Minibinder design against ClpS

The starting design is a 73-residue minibinder that lays two helices against ClpS, the ATP-dependent Clp protease adapter protein, from Alphaproteobacteria. All structures and binding outcomes here are computational predictions, and none has been measured.

Target sequence: MTDPTTPSPPDDGGEAGIAVKTKPRTQRPPLYKVLLLNDDFTPMEFVVHILERLFGMTHAQAIEIMLTVHRKGVAVVGVFSHEIAETKVAQVMELARRQQHPLQCTMEKE

Starting binder sequence: DYNERIAATLDRLEREEEEVARRFLARVRREGAGSPEMKAEIARFGRRLRAFFRFVGRERRAVRRRVAAELAQ

This is the structural model for those sequences.
């Protein structure tokens, strides 16, 4: 009686189990862009100040981003988790309102 | 240094704004300046340029003031 020597290599699709079912939806929460919109009334110096204070830009970086807003109408000023993006938007809006500037700040999913 | 980086950024942004202005003026030459739409675009672009150069002028003066203060120390 011959013995079968049927080794069965079980290593096919080994990666299939890893991929998908375990964590795809929970591995990384979505990120959000914070956007600054241009208007004709908010002082450019105020926008530079906001970018330095709330987004950690150097003065030179803040000037460049402020002029991008001025030229293009909108610029991304940071990318954050949902909760941090909401906080940044609220902080921008509060500072602008306190100074009676019409500056608009919003966020969108990246 | 801080002041040098700002001055270099302003120099670059001025060169970029000059190129944008050259392209805009070339477009005006091609399309003509007579239509109400083009006249409005020319006025808006003029306001943009004035705002840009007013801001850059203030920043350059601020750089000069800071450098002068550093030298007086």
């Amino acid at each position: 009686m011959t013995d079968p020597t049927t080794p069965s290599p079980p290593d096919d699709g080994g990666e299939a189990g890893i991929a998908v079912k375990t964590k795809p939806r929970t591995q990384r929460p979505p990120l959000y862009k914070v956007l600054l919109l241009n208007d004709d009334f908010t002082p450019m110096e105020f926008v530079v100040h906001i970018l330095e204070r709330l987004f950690g830009m150097t003065h030179a970086q803040a000037i460049e981003i402020m002029l991008t807003v001025h030229r293009k109408g909108v610029a991304v000023v940071g990318v954050f988790s949902h909760e941090i993006a909401e906080t940044k938007v609220a902080q921008v809006m509060e500072l602008a309102r306190r100074q009676q500037h019409p500056l608009q700040c919003t966020m969108e999913k990246e | 240094d801080y002041n040098e980086r700002i001055a270099a950024t302003l120099d670059r942004l001025e060169r970029e704004e000059e190129e944008v202005a050259r392209r805009f003026l070339a477009r005006v030459r091609r399309e003509g300046a007579g239509s109400p739409e083009m006249k409005a675009e020319i006025a808006r672009f003029g306001r943009r340029l004035r705002a840009f150069f007013r801001f850059v002028g203030r920043e350059r003066r601020a750089v000069r003031r800071r450098v002068a203060a550093e030298l007086a120390q």

The binder's first helix runs from target His59 and Ala60 past Glu64 and Leu67 to Arg71. Its second helix sets Phe52 and Phe55 on a largely nonpolar patch, with Arg48, Arg58 and Glu59 around them. All substitutions are in the binder, and each mutant is built on and compared with the best design so far.

Mutant 1. Glu16Lys + Arg48Leu + Glu59Asn replaces a salt bridge to target Arg71, a positive charge lying against that same arginine, and a hydrogen bond to target His59. The calculation strongly disfavors it. No reliable binding geometry emerges. Lys16 may repel Arg71, but the substitutions cannot be judged separately.

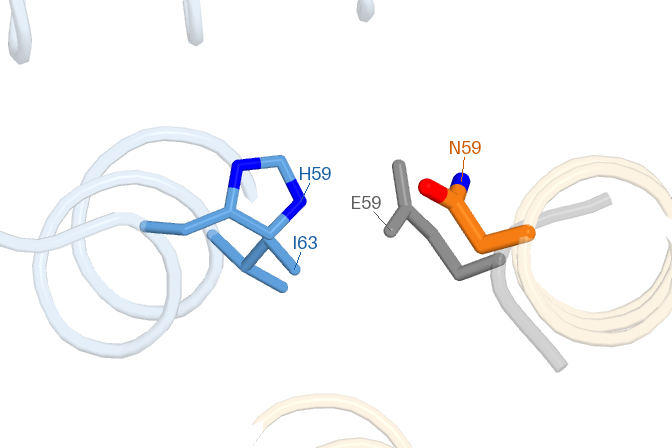
Glu59Asn beside target His59 and Ile63, with the old side chain gray, the new one orange and target residues blue. Each close-up shows one of several predicted models, with close polar atoms joined by dashes; the text follows the consensus of the predictions, so the two can differ.

Mutant 2. Glu59Val alone changes the second-helix residue that hydrogen-bonds to target His59 and rests against His59 and Ile63. Predicted affinity decreases sharply, and the binder cannot be placed with confidence. Valine is short and nonpolar, so the missing hydrogen bond is a likely cause.

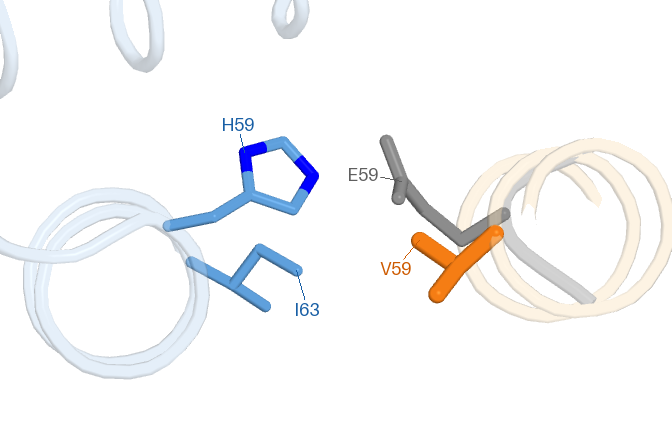
Glu59Val, overlaid on the earlier design's pose, with target His59 and Ile63.

Mutant 3. Leu13Tyr + Ala51Pro alters a leucine that contacts target Leu67 and makes a backbone hydrogen bond to Arg71, and an alanine that grazes target Met44 and His70. The mutant ranks higher and becomes the best design so far. Tyr13 lies across target Leu67, Thr68 and Arg71 and hydrogen-bonds to Thr68, while Pro51 only brushes Met44. Binder Arg5 and Thr9 also engage target Glu64. The tyrosine's wider reach may explain the gain, though a contribution from proline cannot be excluded.

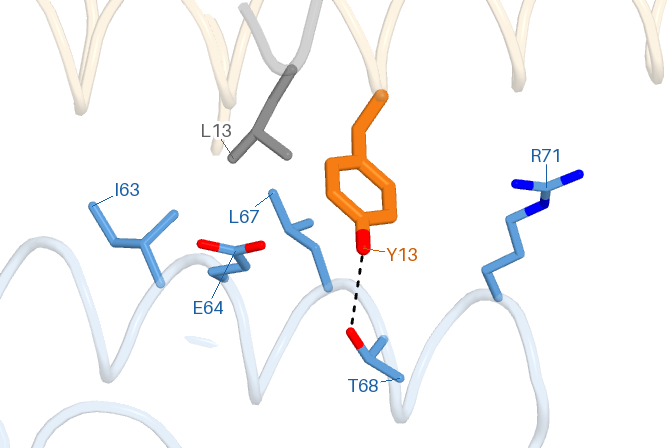
Leu13Tyr with target Ile63, Glu64, Leu67, Thr68 and Arg71.

Mutant 4. In Tyr2Trp + Phe55Tyr + Glu59Leu, the old Tyr2 skims target His59 and Ala60, Phe55 sits among target Met44, Glu45, Val48, Ile63 and Met66, and Glu59 bonds to His59. The predicted effect is strongly negative, with no dependable model of the complex. Given mutant 2, another nonpolar residue at position 59 could be enough to explain it.

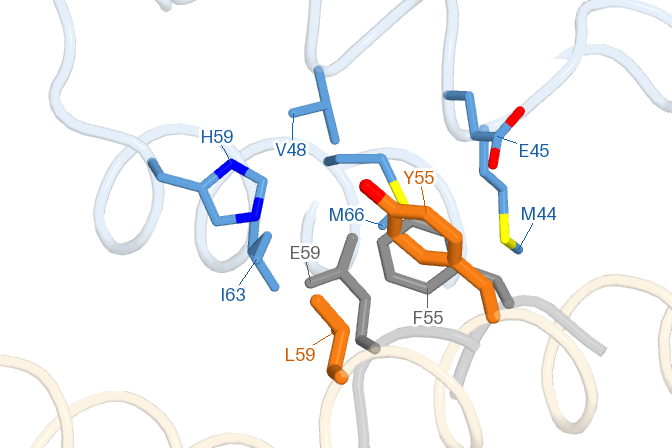
Phe55Tyr and Glu59Leu with target Met44, Glu45, Val48, His59, Ile63 and Met66.

Mutant 5. Glu59Lys reverses the charge on the partner of target His59. This is predicted to be very damaging, and the binder's placement becomes uncertain. Lysine is long and polar but cannot accept a hydrogen bond, which suggests that the carboxylate itself matters.

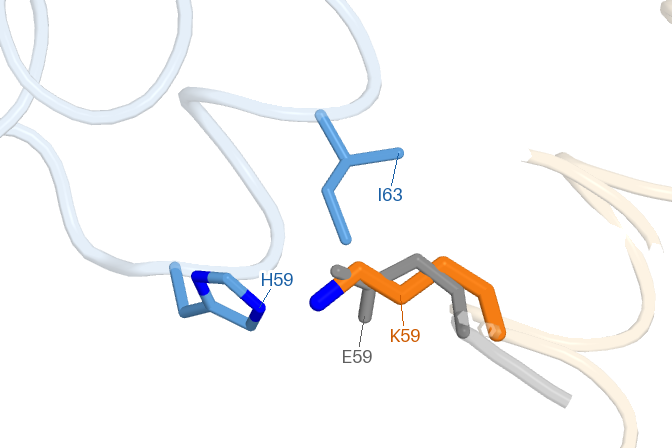
Glu59Lys with target His59 and Ile63.

Mutant 6. Glu4Leu changes a first-helix residue with no persistent target contact. The ranking is essentially unchanged, and Glu4 stays. Leucine makes no lasting contact either, consistent with a position outside the interface.

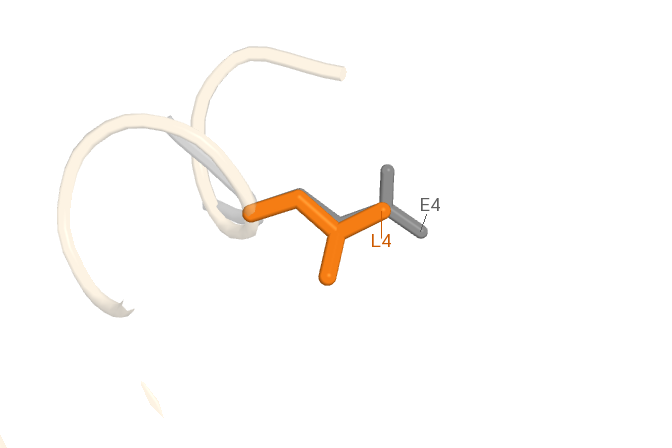
Glu4Leu, with no target residue near enough to draw.

Mutant 7. Leu10Tyr + Glu16Asp + Phe55Trp enlarges a leucine that lightly touches target Ile63 and Leu67, shortens a salt-bridge partner of target Arg71, and enlarges the ring on the nonpolar patch. It ranks far lower and yields no trustworthy pose. The bulkier rings may crowd the interface, but no single substitution can be blamed.

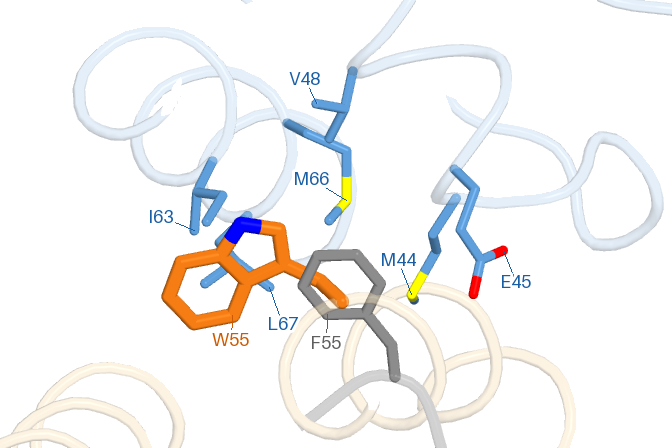
Phe55Trp, overlaid on the earlier design's pose, with target Met44, Glu45, Val48, Ile63, Met66 and Leu67.

Mutant 8. Tyr2Glu replaces the ring that skims target His59 and Ala60. Predicted affinity increases, making this the best design so far. Glu2 settles against Ala60, although binder Arg5 loses its salt bridge to target Glu64. Glutamate may simply suit an exposed helix N-terminus, where negative charge tends to be stabilizing.

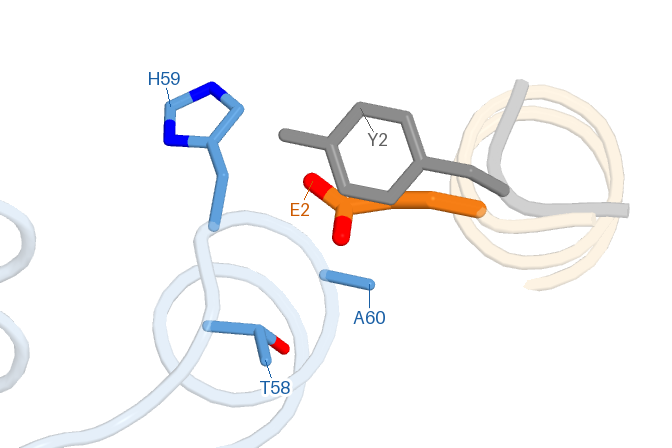
Tyr2Glu with target Thr58, His59 and Ala60.

Mutant 9. Phe55Tyr adds a hydroxyl to the ring lying among target Met44, Glu45, Val48, Ile63 and Met66. It is predicted to be tolerated, without gain, so Phe55 stays. Tyrosine keeps Met44, Glu45 and Met66 but loses Val48 and Ile63. The patch apparently accommodates either ring, which makes this substitution an unlikely culprit in mutant 4.

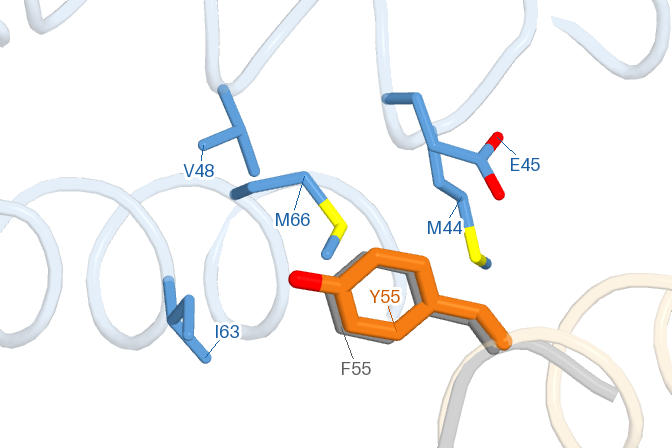
Phe55Tyr with target Met44, Glu45, Val48, Ile63 and Met66.

Mutant 10. Arg58Lys changes the residue that forms a salt bridge with target Glu45. The predicted effect is neutral, and Arg58 is retained. Lysine makes the same bridge, so either positive side chain seems to serve.

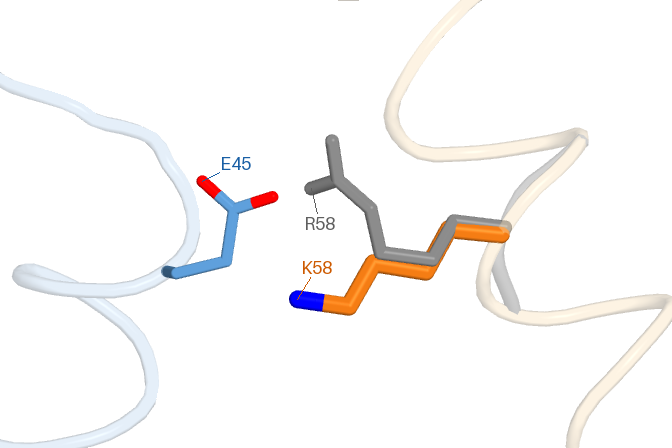
Arg58Lys with target Glu45.

Mutant 11. Phe55Leu + Glu59Arg + Arg66Glu removes the ring from the nonpolar patch and reverses the charges of the residue bonded to target His59 and of an arginine that grazes it. The mutant is heavily disfavored by the calculation, which finds no convincing pose. Arg59 probably shares the problem of Lys59, leaving the other substitutions hard to assess.

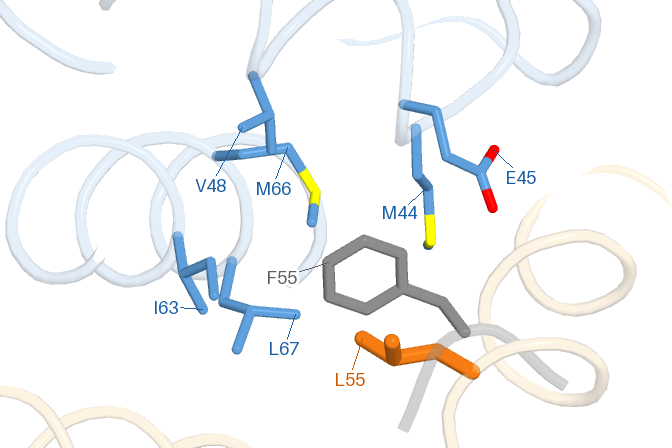
Phe55Leu, overlaid on the earlier design's pose, with target Met44, Glu45, Val48, Ile63, Met66 and Leu67.

Mutant 12. Tyr13Thr + Glu16Leu + Val20Asp replaces the tyrosine bonded to target Thr68, a glutamate now only loosely touching target Arg71, and a valine with no stable contact. The combination is predicted to be advantageous and becomes the best design so far. Thr13 gives up Thr68 but keeps Leu67 and Arg71, Leu16 lies against Arg71, and Asp20 forms a salt bridge with it. Binder Thr9 and Glu17 gain hydrogen bonds to target Glu64 and His70, respectively. Surrounding the arginine with both nonpolar contact and negative charge plausibly helps, though no substitution is isolated.

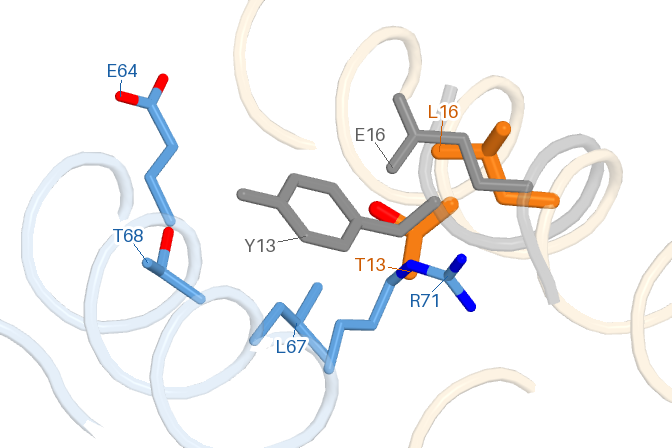
Tyr13Thr and Glu16Leu with target Glu64, Leu67, Thr68 and Arg71.

Mutant 13. Thr9Ile + Thr13Tyr + Arg48Lys changes residues that respectively hydrogen-bond to target Glu64, contact Leu67 and Arg71, and rest on His70. It ranks about level and is not kept. Ile9 contacts target Ala60 and Glu64, Tyr13 regains Thr68, and Lys48 hydrogen-bonds to His70. These gains may be offset by the lost bonds from Thr9 and Arg5 to Glu64 and from Glu17 to His70.

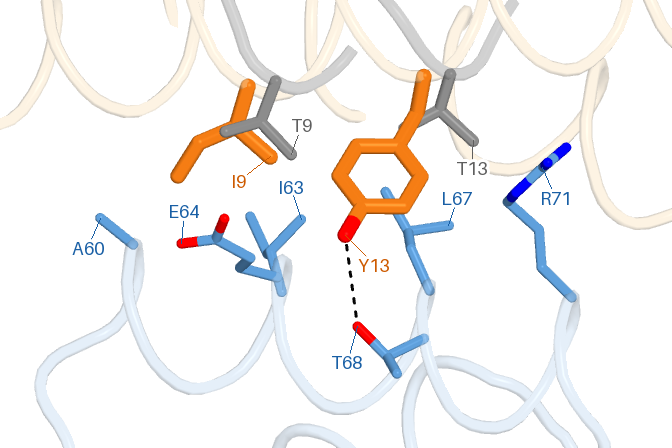
Thr13Tyr and Thr9Ile with target Ala60, Ile63, Glu64, Leu67, Thr68 and Arg71.

Mutant 14. Ile6Leu swaps isomers at a residue nestled against target Ala60 and Ile63. Predicted affinity decreases, so Ile6 stays. Leucine touches the same residues, while binder Arg5 leaves Ala60. The contacts do not clearly explain the drop, but isoleucine's branching may fit better.

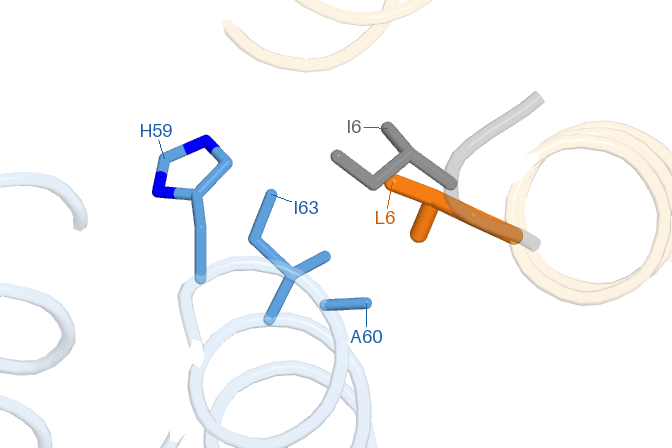
Ile6Leu with target His59, Ala60 and Ile63.

Mutant 15. Thr9Ile + Thr13Tyr + Glu18Ile alters the threonines facing target Glu64 and Leu67, along with a glutamate that makes no regular contact. The calculation shows no real preference, and the mutant is set aside. Ile9 and Tyr13 behave as in mutant 13, probably with the same trade-off, and Ile18 stays out of the interface.

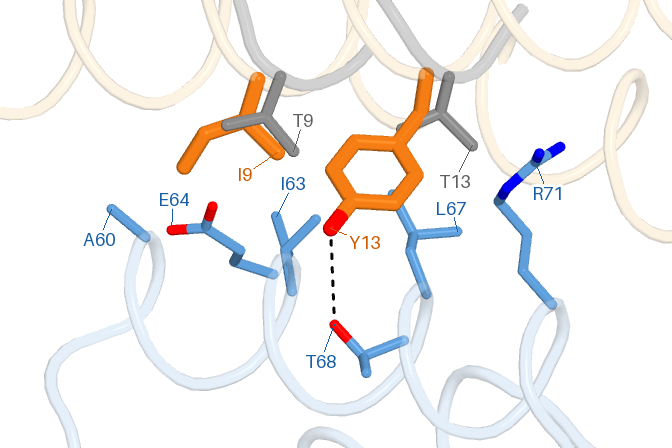
Thr13Tyr and Thr9Ile with target Ala60, Ile63, Glu64, Leu67, Thr68 and Arg71.

Mutant 16. Thr9Ile + Glu17Trp removes Thr9's hydrogen bond to target Glu64, and Glu17's hydrogen bond to His70 and salt bridge to Arg71. The predicted effect is negative. Ile9 again meets Ala60 and Glu64, while Trp17 only leans on His70 and Arg71. Because Ile9 also appears in neutral mutants, the lost salt bridge is the likelier cause, although those mutants carried Tyr13 too.

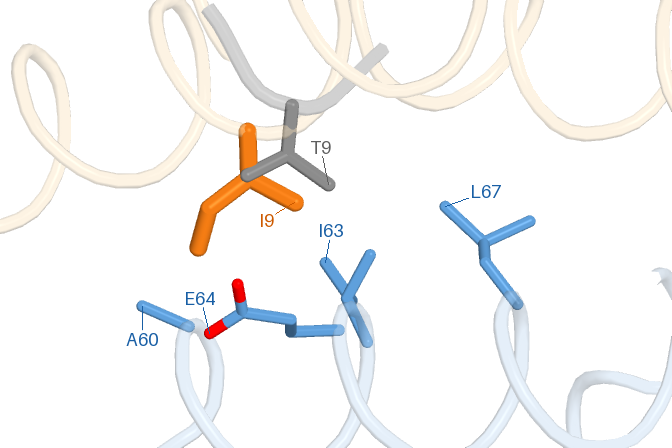
Thr9Ile with target Ala60, Ile63, Glu64 and Leu67.

The best design overall is mutant 12, which differs from the start by Tyr2Glu + Leu13Thr + Glu16Leu + Val20Asp + Ala51Pro. It ranks far higher than the starting design, and its interface is predicted with confidence.

Final binder sequence: DENERIAATLDRTERLEEEDARRFLARVRREGAGSPEMKAEIARFGRRLRPFFRFVGRERRAVRRRVAAELAQ

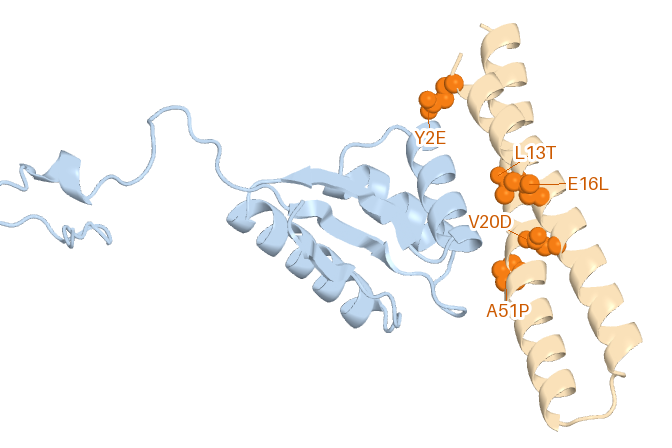
The final complex, with the target pale blue, the binder pale orange and side chains that differ from the start as orange spheres.

Against this surface, the predictions favor an aromatic core with matched polar groups around it. Binder Phe52 and Phe55 cover the patch around target Met44, Val48, Ile63, Met66 and Leu67, with tyrosine tolerated at 55. Isoleucine is preferred to leucine at binder position 6, against target Ala60 and Ile63. The clearest requirement is binder Glu59 facing target His59: every mutant that replaces it ranks far lower, including those with valine or lysine alone.

At the edges, the predictions favor glutamate over tyrosine at binder position 2 and accept arginine or lysine at 58, opposite target Glu45. Binder Arg5 and Thr9 supply polar partners for target Glu64. Target Arg71 is best served by acidic residues at binder positions 17 and 20, together with contact from Thr13 and Leu16. Designs should avoid giving up Glu59, and treat loss of the charge at 17 or bulkier rings at 10 and 55 as risks, although those were tested only in combination.